Mutations in a minibinder designed against a SnoaL-like domain-containing protein

The target was a SnoaL-like domain-containing protein, represented by this sequence: MDIRSTLKELCEAFNAHDLDRIMTFFADDCVLEMPRGSKPWGSRFEGKRDVRAALATRFEGLPDVHYGNAEHFVDSTADTGISKWTLTGTTREGTRLEVRGCDFYTFRDGNVIRKDSYWKIVE

The starting minibinder had this sequence: SESVDELRDFLKRFTRVIVKEMLEMANPEDAENLRRAHGEVMARLDAARSKEELRRVFYDGWREQSGALTPEAGERFNRLYGYNIYF

Structure prediction before any mutation:
């Protein structure tokens, strides 16, 4: 499956909150880097189990999270894809979120080895 | 949807990664206090019997862990990690 098709299916799986399907796209040694943290790369989760846990925790905090108006950009020669979207969701306290962001994906043999996330800051 | 045991595992793994990152920045006194609070939170996550209890322990535990630090460090903990998790 080419990178563009993978990005489209990943976005669909994220919007379905289908952790099992999402993780089928990830390599065993994958890395997730969240938009914030104490390091230049944010908070880093390594390996399928920790990455799955991070994504599961996102769905717990934002049960209705949705990545809308997705656009995908691909450089197959660099094994790289970008998904740009508008995230919406409702916090457990009832606050509505709307934030534009993007994910930089690095691939190896058709599997995601890095998902590097960026969010606009909305204050 | 995940089982109770799967949710427990996810919340414990998530908490462990974040606390490890905070411990790397903490002064010795804050680190000692955070380790103690973290150990208590992890024990309560192990003891929880339902998804609702796991959620309550997780979110209450976040405040307990950040509250174990000096006020400035606790505010930093919430600023750095709250956006990734709670909204």

All structures and effects on binding described here were computed, and none was measured.

The first trial changed arginine 55 to methionine in the binder's third helix, and computed binding went down. Arg55 had formed a salt bridge with the target's Glu60. Methionine lay against Glu60 and Arg92 of the target but could not pair with the acid's charge, and binder Phe14 also lost contact with target Met34. Nonpolar contact seemed a poor exchange for the ion pair, and the starting design remained the current lead.

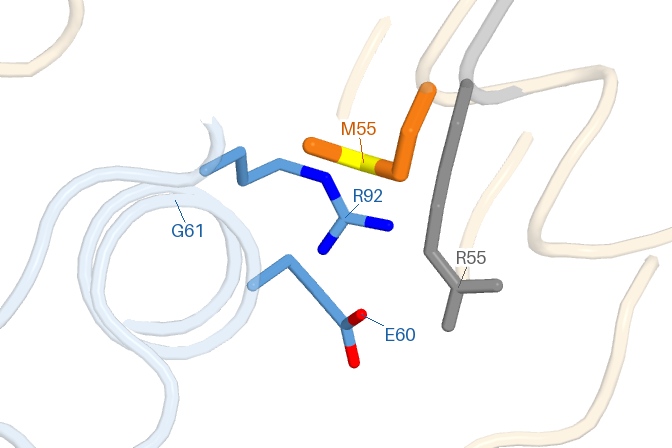
Binder arginine 55 to methionine near target Glu60, Gly61 and Arg92, with the old side chain in gray, the new one in orange and target residues in blue. Throughout, dashed lines are the polar contacts of just the one model drawn; the text counts only contacts that most of the models share.

Mutating asparagine 84 to tryptophan, in the fourth helix, was predicted to weaken binding greatly. Asn84 had rested against target Met34 and hydrogen-bonded to the backbone of target Arg36. The variant could not be placed reliably on the target, so its contacts were unknown, but a bulky indole probably did not fit where a small amide had approached the backbone.

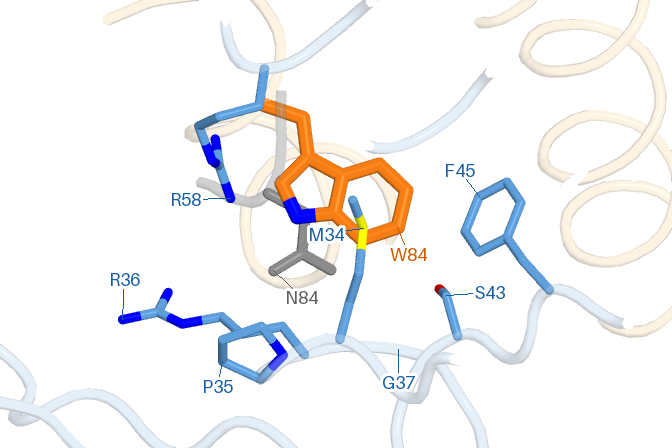
Binder asparagine 84 to tryptophan, with the variant superimposed on the earlier pose, near target Met34, Arg36 and Arg58.

With leucine 80 changed to lysine in the same helix, the modelled interaction got weaker. Leu80 had sat against Ser38 in a target loop, whereas lysine only grazed that loop from Arg36 to Ser38. A salt bridge appeared between binder Glu24 and target Lys39, but apparently did not make up for the looser packing.

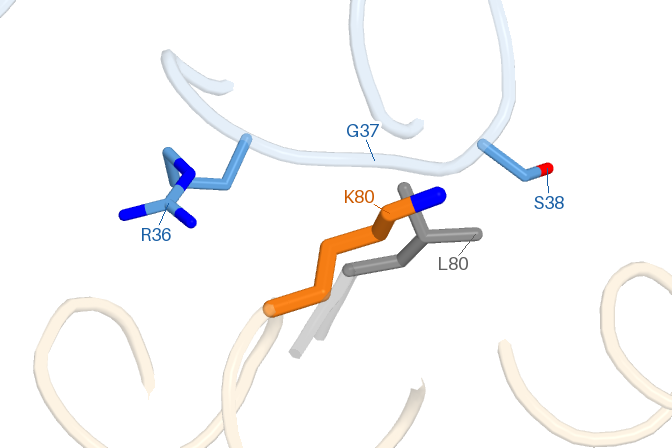
Binder leucine 80 to lysine beside target Arg36, Gly37 and Ser38.

The neighbouring mutation, tyrosine 81 to arginine, left computed binding about the same. The tyrosine had touched target Gly37, while arginine found no lasting partner, which suggested that this contact was dispensable. The mutation was not kept.

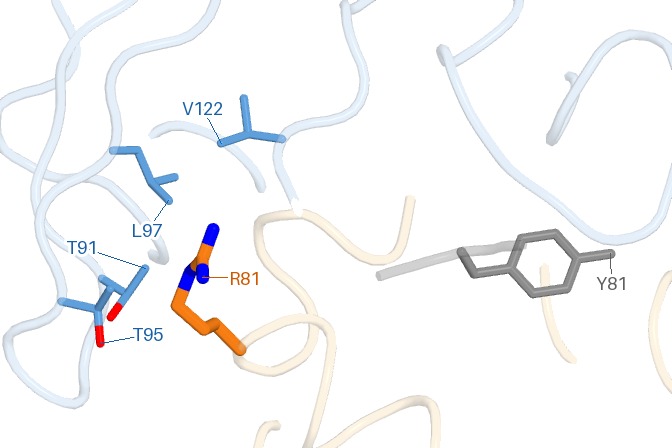
Binder tyrosine 81 to arginine, with the old binder superimposed on the new pose, showing target Thr91, Thr95, Leu97 and Val122.

In the binder's first helix, valine 17 to alanine was predicted to impair binding severely. Val17 had packed against Phe45 on a target strand, and the alanine variant gave no dependable model of the complex. A lone methyl group was probably too short to cover the aromatic ring as the branched valine had.

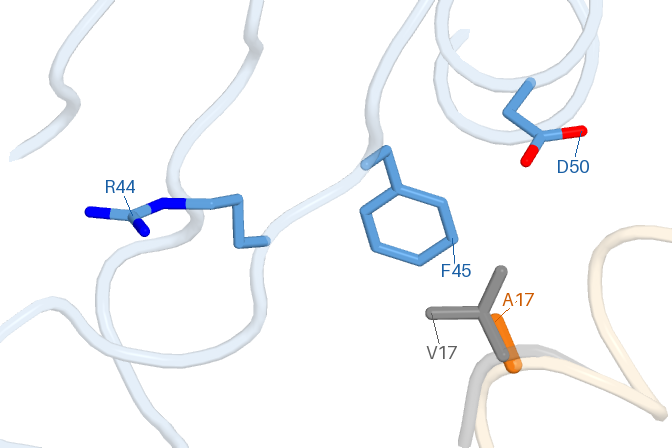
Binder valine 17 to alanine, with the variant superimposed on the earlier pose, near target Arg44, Phe45 and Asp50.

The next trial changed alanine 26 to valine in a binder loop, and computed binding went up. Neither residue made steady contact with the target, so the contacts did not explain the gain. This variant became the current lead, and Val26 was carried forward.

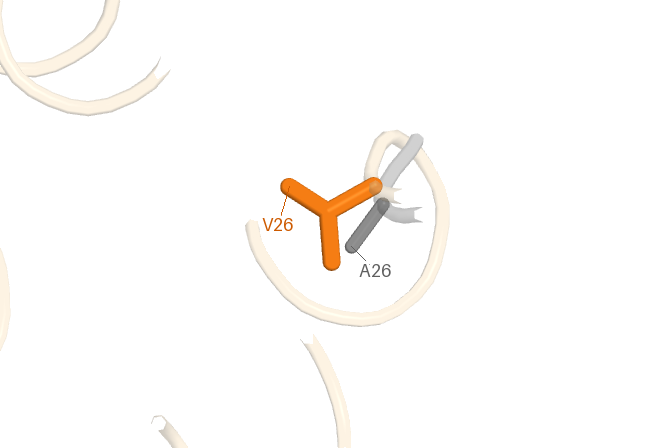
Binder alanine 26 to valine, with no target residue close enough to be drawn.

Arginine 13 to alanine and tyrosine 81 to phenylalanine, made together, were expected to hurt binding greatly. From the first helix, Arg13 had formed a salt bridge with target Asp50 and lain along target Ala53 and Arg49, despite the latter's like charge. Alanine scarcely reached Asp50 and Ala53, and Phe81 did not keep the tyrosine's contact with target Gly37. Binder Phe14 also lost target Met34 and Ala54, while binder Glu21 exchanged a hydrogen bond to the target's Arg44 backbone for bonds to its Ser38. This trial alone could not apportion the loss between the mutations.

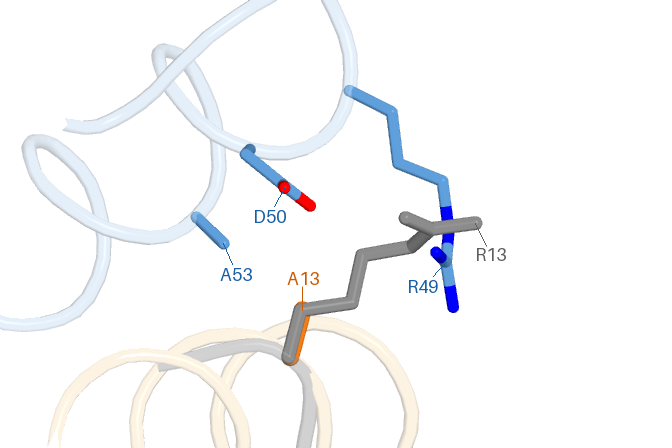
Binder arginine 13 to alanine in the double mutant, near target Arg49, Asp50 and Ala53.

When phenylalanine 14 was changed to methionine, the modelled interaction got much weaker. This first-helix ring had touched Met34 and Phe45 on the target's strands and Ala54 and Thr57 on its helix. No trustworthy placement emerged for the variant. Since methionine is also hydrophobic, the result suggested that the site needed the breadth and rigidity of a ring.

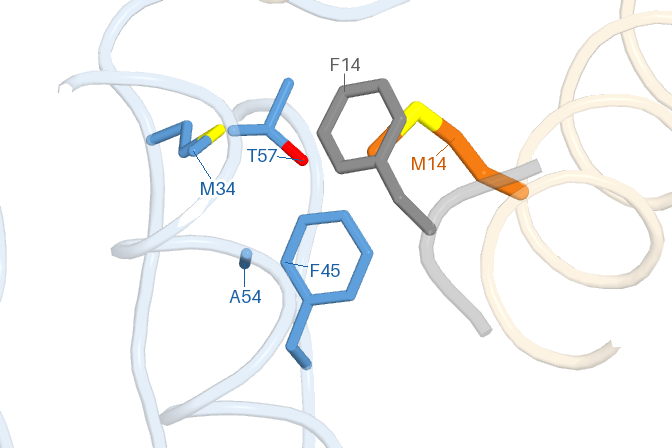
Binder phenylalanine 14 to methionine among target Met34, Phe45, Ala54 and Thr57.

Arginine 13 to alanine was then tried alone and was predicted to weaken binding. Again the salt bridge to target Asp50 disappeared, alanine made only glancing contact, and binder Phe14 parted from target Met34 and Ala54. Arg13 may therefore have both paired with the acid and helped to seat its neighbour. The larger loss in the double mutant implied an added cost from Phe81 in that setting, although the contacts did not explain it, since arginine at position 81 had given up target Gly37 without penalty.

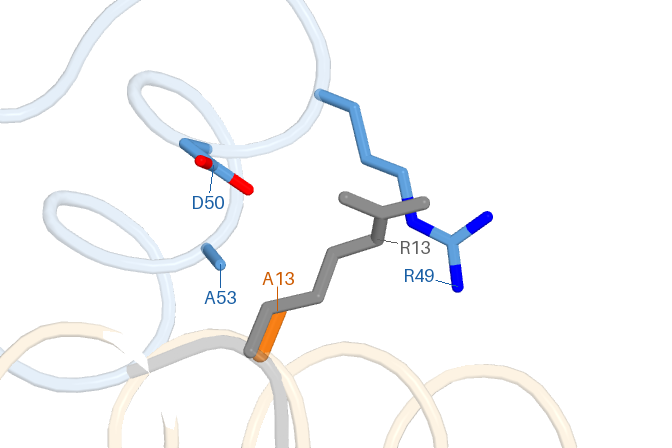
Binder arginine 13 to alanine as a single mutation, near target Arg49, Asp50 and Ala53.

Further along the first helix, glutamate 21 to asparagine sent computed binding sharply down. Glu21 had hydrogen-bonded to the target's Ser43 and Arg44 backbone, whereas the shorter, neutral asparagine only brushed target Ser38 and Ser43. Elsewhere, binder Asn84 gained a hydrogen bond to Ser43, and the backbone of binder Arg79 lost one to target Arg36. Reduced reach or the missing charge may have been responsible.

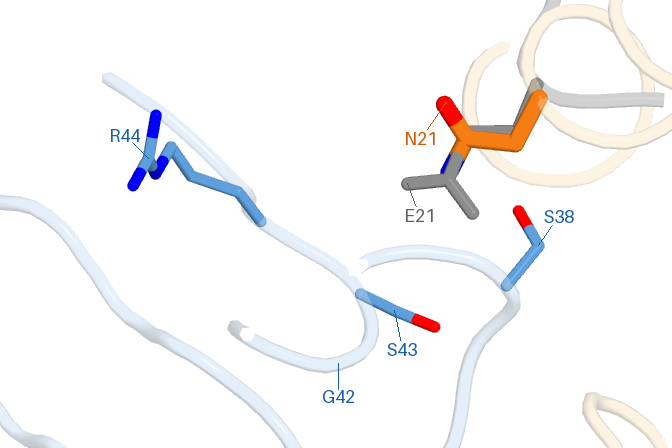
Binder glutamate 21 to asparagine beside target Ser38, Gly42, Ser43 and Arg44.

Phenylalanine 10 to asparagine, also in the first helix, was predicted to strengthen binding. The ring had lain across Arg52, Ala53 and Ala56 of the target helix, and asparagine retained the contacts with the alanines alone. A small polar residue may have better suited this patch, which was bordered by charged side chains. Asn10 joined Val26 in the current lead.

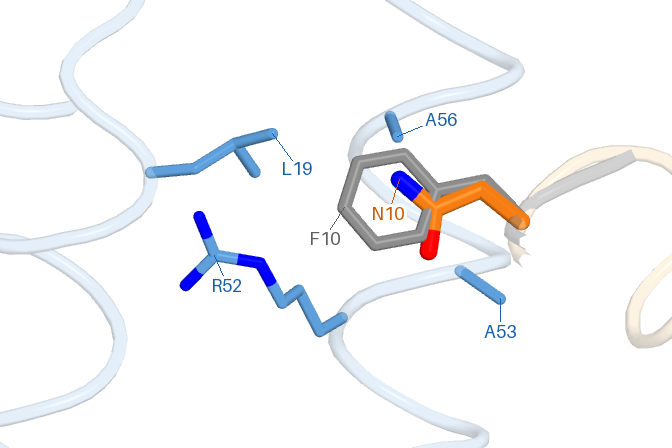
Binder phenylalanine 10 to asparagine near target Leu19, Arg52, Ala53 and Ala56.

Changing phenylalanine 58 to tryptophan in the third helix made little difference to the modelled interaction. The larger ring kept the contact with target Thr57 and extended to Glu60 and Gly61. Gains elsewhere, including a hydrogen bond from binder Tyr59 to target Glu93, came with losses, including the packing of binder Ile18 against target Phe45. These may have cancelled out, and Phe58 was retained.

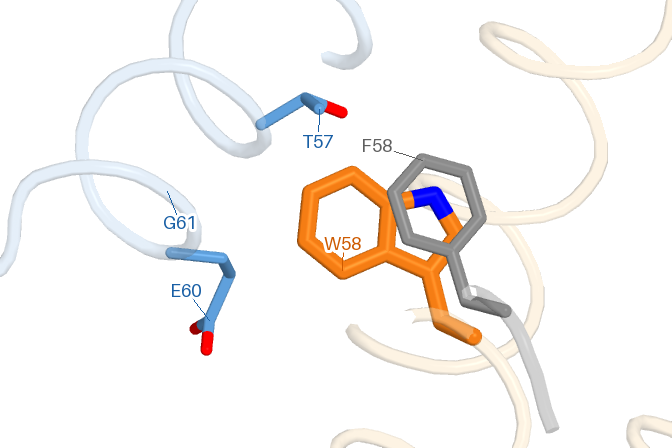
Binder phenylalanine 58 to tryptophan beside target Thr57, Glu60 and Gly61.

The combination of glutamate 2 to leucine and valine 17 to leucine was predicted to impair binding. Near the binder's amino terminus, Leu2 removed a negative charge close to target Glu60 and touched target Leu19. Leu17 still met target Phe45 but also pressed against Asp50, while binder Ile18 lost Phe45 and binder Glu21 lost its bond to the target's Arg44 backbone. The longer residue at position 17 may have displaced its neighbours, but neither mutation was tested alone.

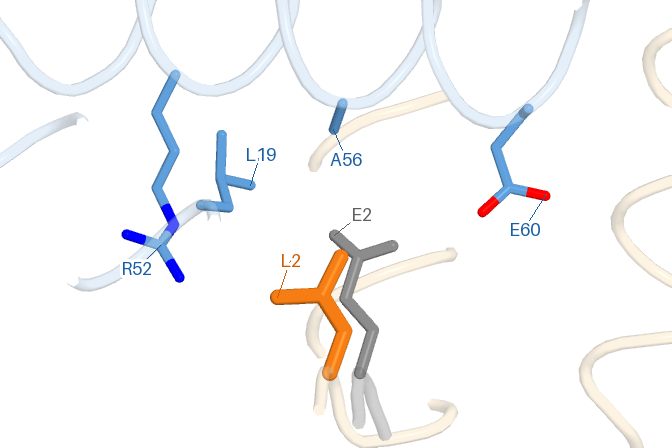
Binder glutamate 2 to leucine near target Leu19, Arg52, Ala56 and Glu60.

At the carboxyl terminus, phenylalanine 87 to glutamate left computed binding essentially unchanged. In the current lead the ring had rested on target Gly61, whereas glutamate merely skimmed target Arg92 and Glu93. The terminal side chain seemed to contribute little, and the mutation was not adopted.

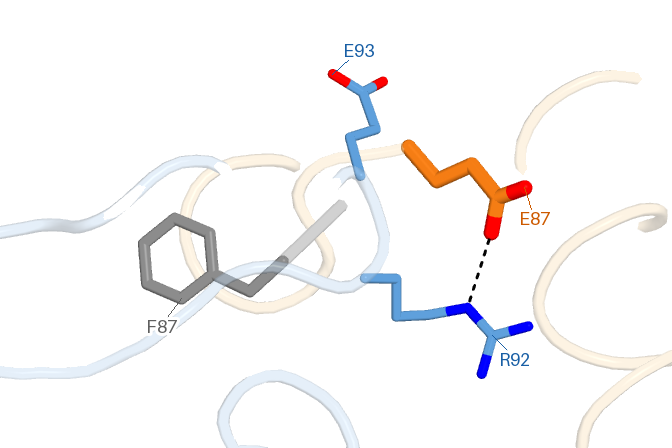
Binder phenylalanine 87 to glutamate, with the old binder superimposed on the new pose, near target Arg92 and Glu93.

Tyrosine 59 to phenylalanine and tyrosine 86 to glycine, made together, were expected to help binding. In the third helix, Tyr59 had hydrogen-bonded to the target's Gly61 backbone and leaned on its Arg92. Without the hydroxyl, Phe59 packed against Glu60, Gly61 and Arg92. In the terminal loop, Tyr86 had had no stable partner, and glycine lightly touched target Gly61, Leu62 and Thr91. Binder Leu11 and Arg55 gained packing against target Thr57 and Glu60 respectively, and binder Asn84 regained its bond to the target's Arg36 backbone, while binder Ile18 and Glu21 lost target Phae45 and Ser43. The binder appeared to have settled differently, though neither mutation could be credited separately. Both entered the current lead.

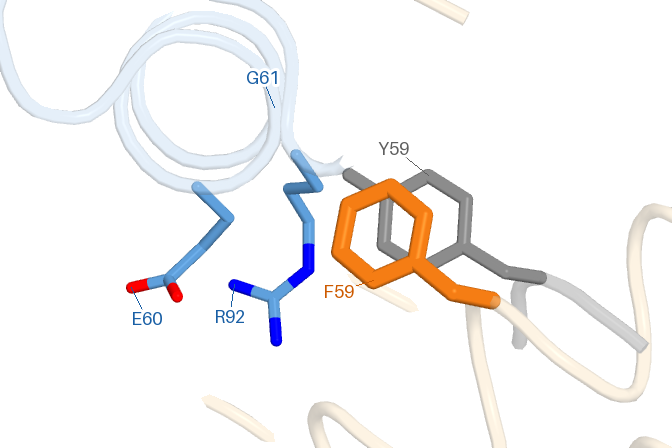
Binder tyrosine 59 to phenylalanine beside target Glu60, Gly61 and Arg92.

With leucine 7 changed to serine and asparagine 10 to tryptophan, both in the first helix, the modelled interaction got far weaker. Serine lost the leucine's contact with target Glu60, while tryptophan spread beyond target Ala53 and Ala56 to Leu19 and Arg52. Binder Leu11, Arg55 and Leu80 all lost packing against the target. A penalty for bulk at position 10 would agree with the earlier preference for asparagine over phenylalanine, but the removal of Leu7 could equally have been the cause.

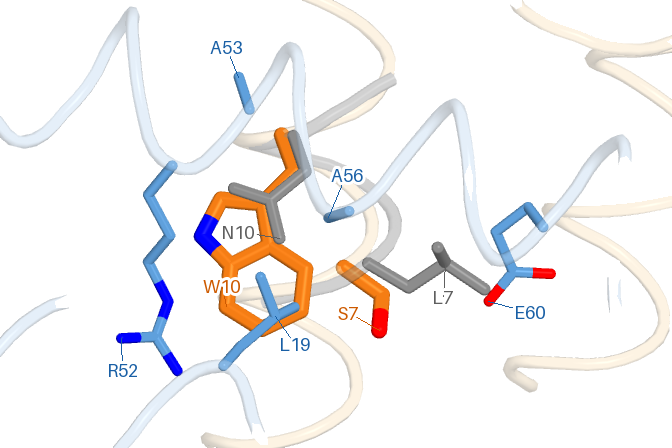
Binder asparagine 10 to tryptophan and leucine 7 to serine near target Leu19, Arg52, Ala53, Ala56 and Glu60.

Arginine 63 to glutamate, in the third helix, was predicted to have no appreciable effect on binding. Arg63 had formed a salt bridge with Glu93 in a target loop, and glutamate made no persistent contact. This ion pair seemed to matter less than those of binder Arg13 and Arg55, perhaps because it was more exposed to water. The current lead kept Arg63.

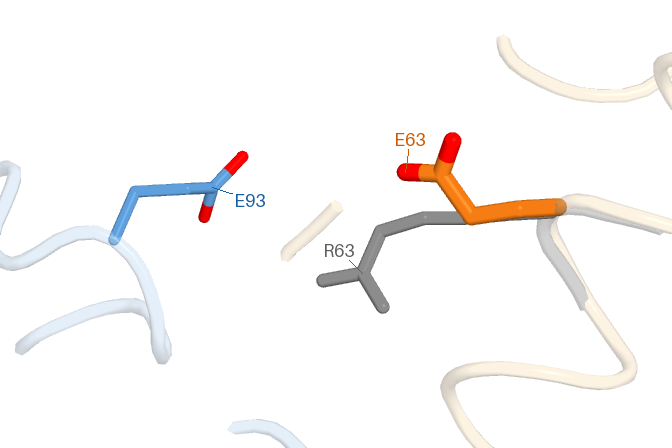
Binder arginine 63 to glutamate near target Glu93.

After asparagine 10 to aspartate was combined with tyrosine 83 to tryptophan, computed binding stayed about level. Asp10 remained against target Ala53 and Ala56 and added salt bridges to Arg49 and Arg52. In the fourth helix, Trp83 kept the tyrosine's contacts with target Arg36 and Trp119 and added Pro35, although binder Asn84 no longer packed against Arg36. The cost of stripping water from the charges may have offset the new pairs, or the mutations may have opposed each other. Neither was kept.

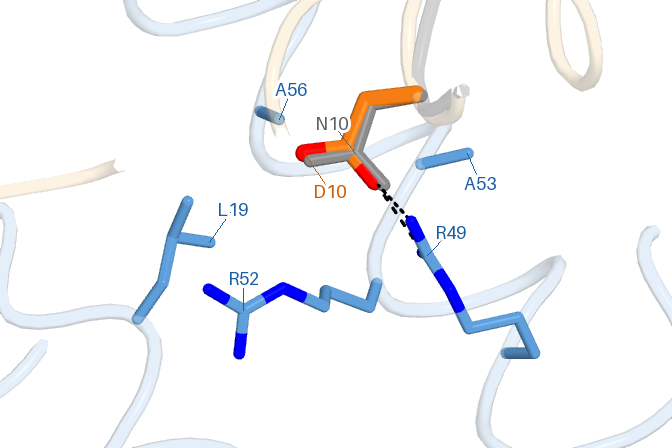
Binder asparagine 10 to aspartate near target Leu19, Arg49, Arg52, Ala53 and Ala56.

Leucine 11 to valine, in the first helix, left the modelled interaction much as it was. Leucine had packed against target Thr57, which the shorter valine hardly reached. In the fourth helix, binder Tyr81 and Tyr83 gained contacts with the target loop from Pro35 to Ser38 as Leu80 and Asn84 lost others. Close packing at position 11 seemed inessential, and the current lead stood.

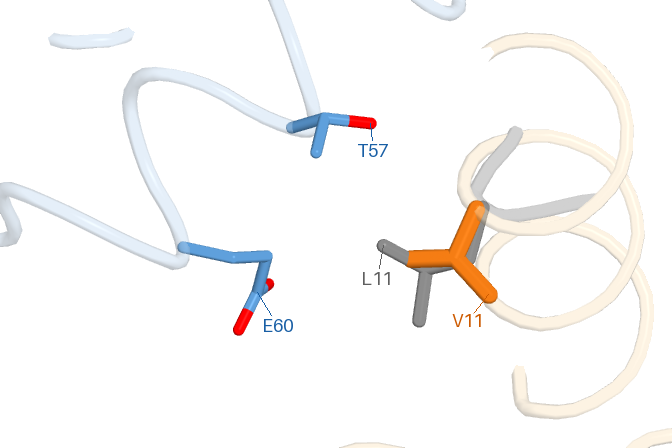
Binder leucine 11 to valine beside target Thr57 and Glu60.

The best design overall carried phenylalanine 10 to asparagine, alanine 26 to valine, tyrosine 59 to phenylalanine and tyrosine 86 to glycine. Its interface was modelled with confidence, and its predicted binding was far stronger than that of the starting design. Its sequence was: SESVDELRDNLKRFTRVIVKEMLEMVNPEDAENLRRAHGEVMARLDAARSKEELRRVFFDGWREQSGALTPEAGERFNRLYGYNIGF

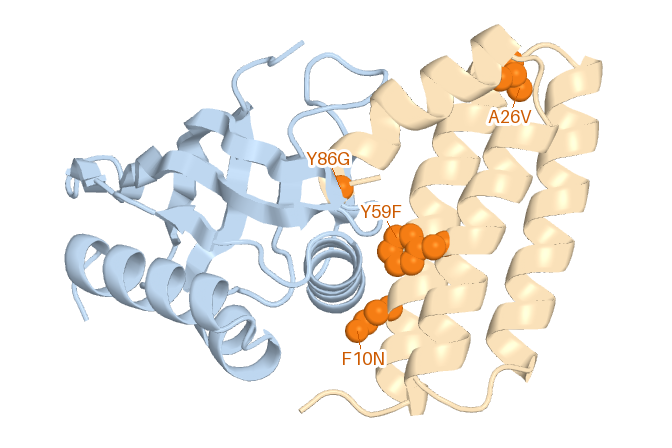
The whole final complex, with the target in pale blue, the binder in pale orange and side chains that differ from the start as orange spheres.

Taken together, the predictions favored a hydrophobic centre on the binder's first helix, with an aromatic Phe14 against target Phe45, Ala54 and Thr57 and a branched Val17 against Phe45. Around it they favored arginines at binder positions 13 and 55 to pair with target Asp50 and Glu60, and Leu80 and a compact Asn84 along the target loop from Arg36 to Ser38. A small polar residue suited binder position 10, and glutamate was preferred to asparagine at 21, even though its contacts did not persist in the best design. Val26 was favored for no evident reason at the interface, and Phe59 and Gly86 were supported only as a pair. Binder positions 11, 58, 63 and 87 tolerated the substitutions tried. The changes to avoid, by these predictions, were removing the ring at 14, shortening 17 or 21, neutralizing 13 or 55, placing lysine at 80 or tryptophan at 84, and combining a bulky residue at 10 with the loss of Leu7. Additional contacts alone were no assurance of stronger computed binding.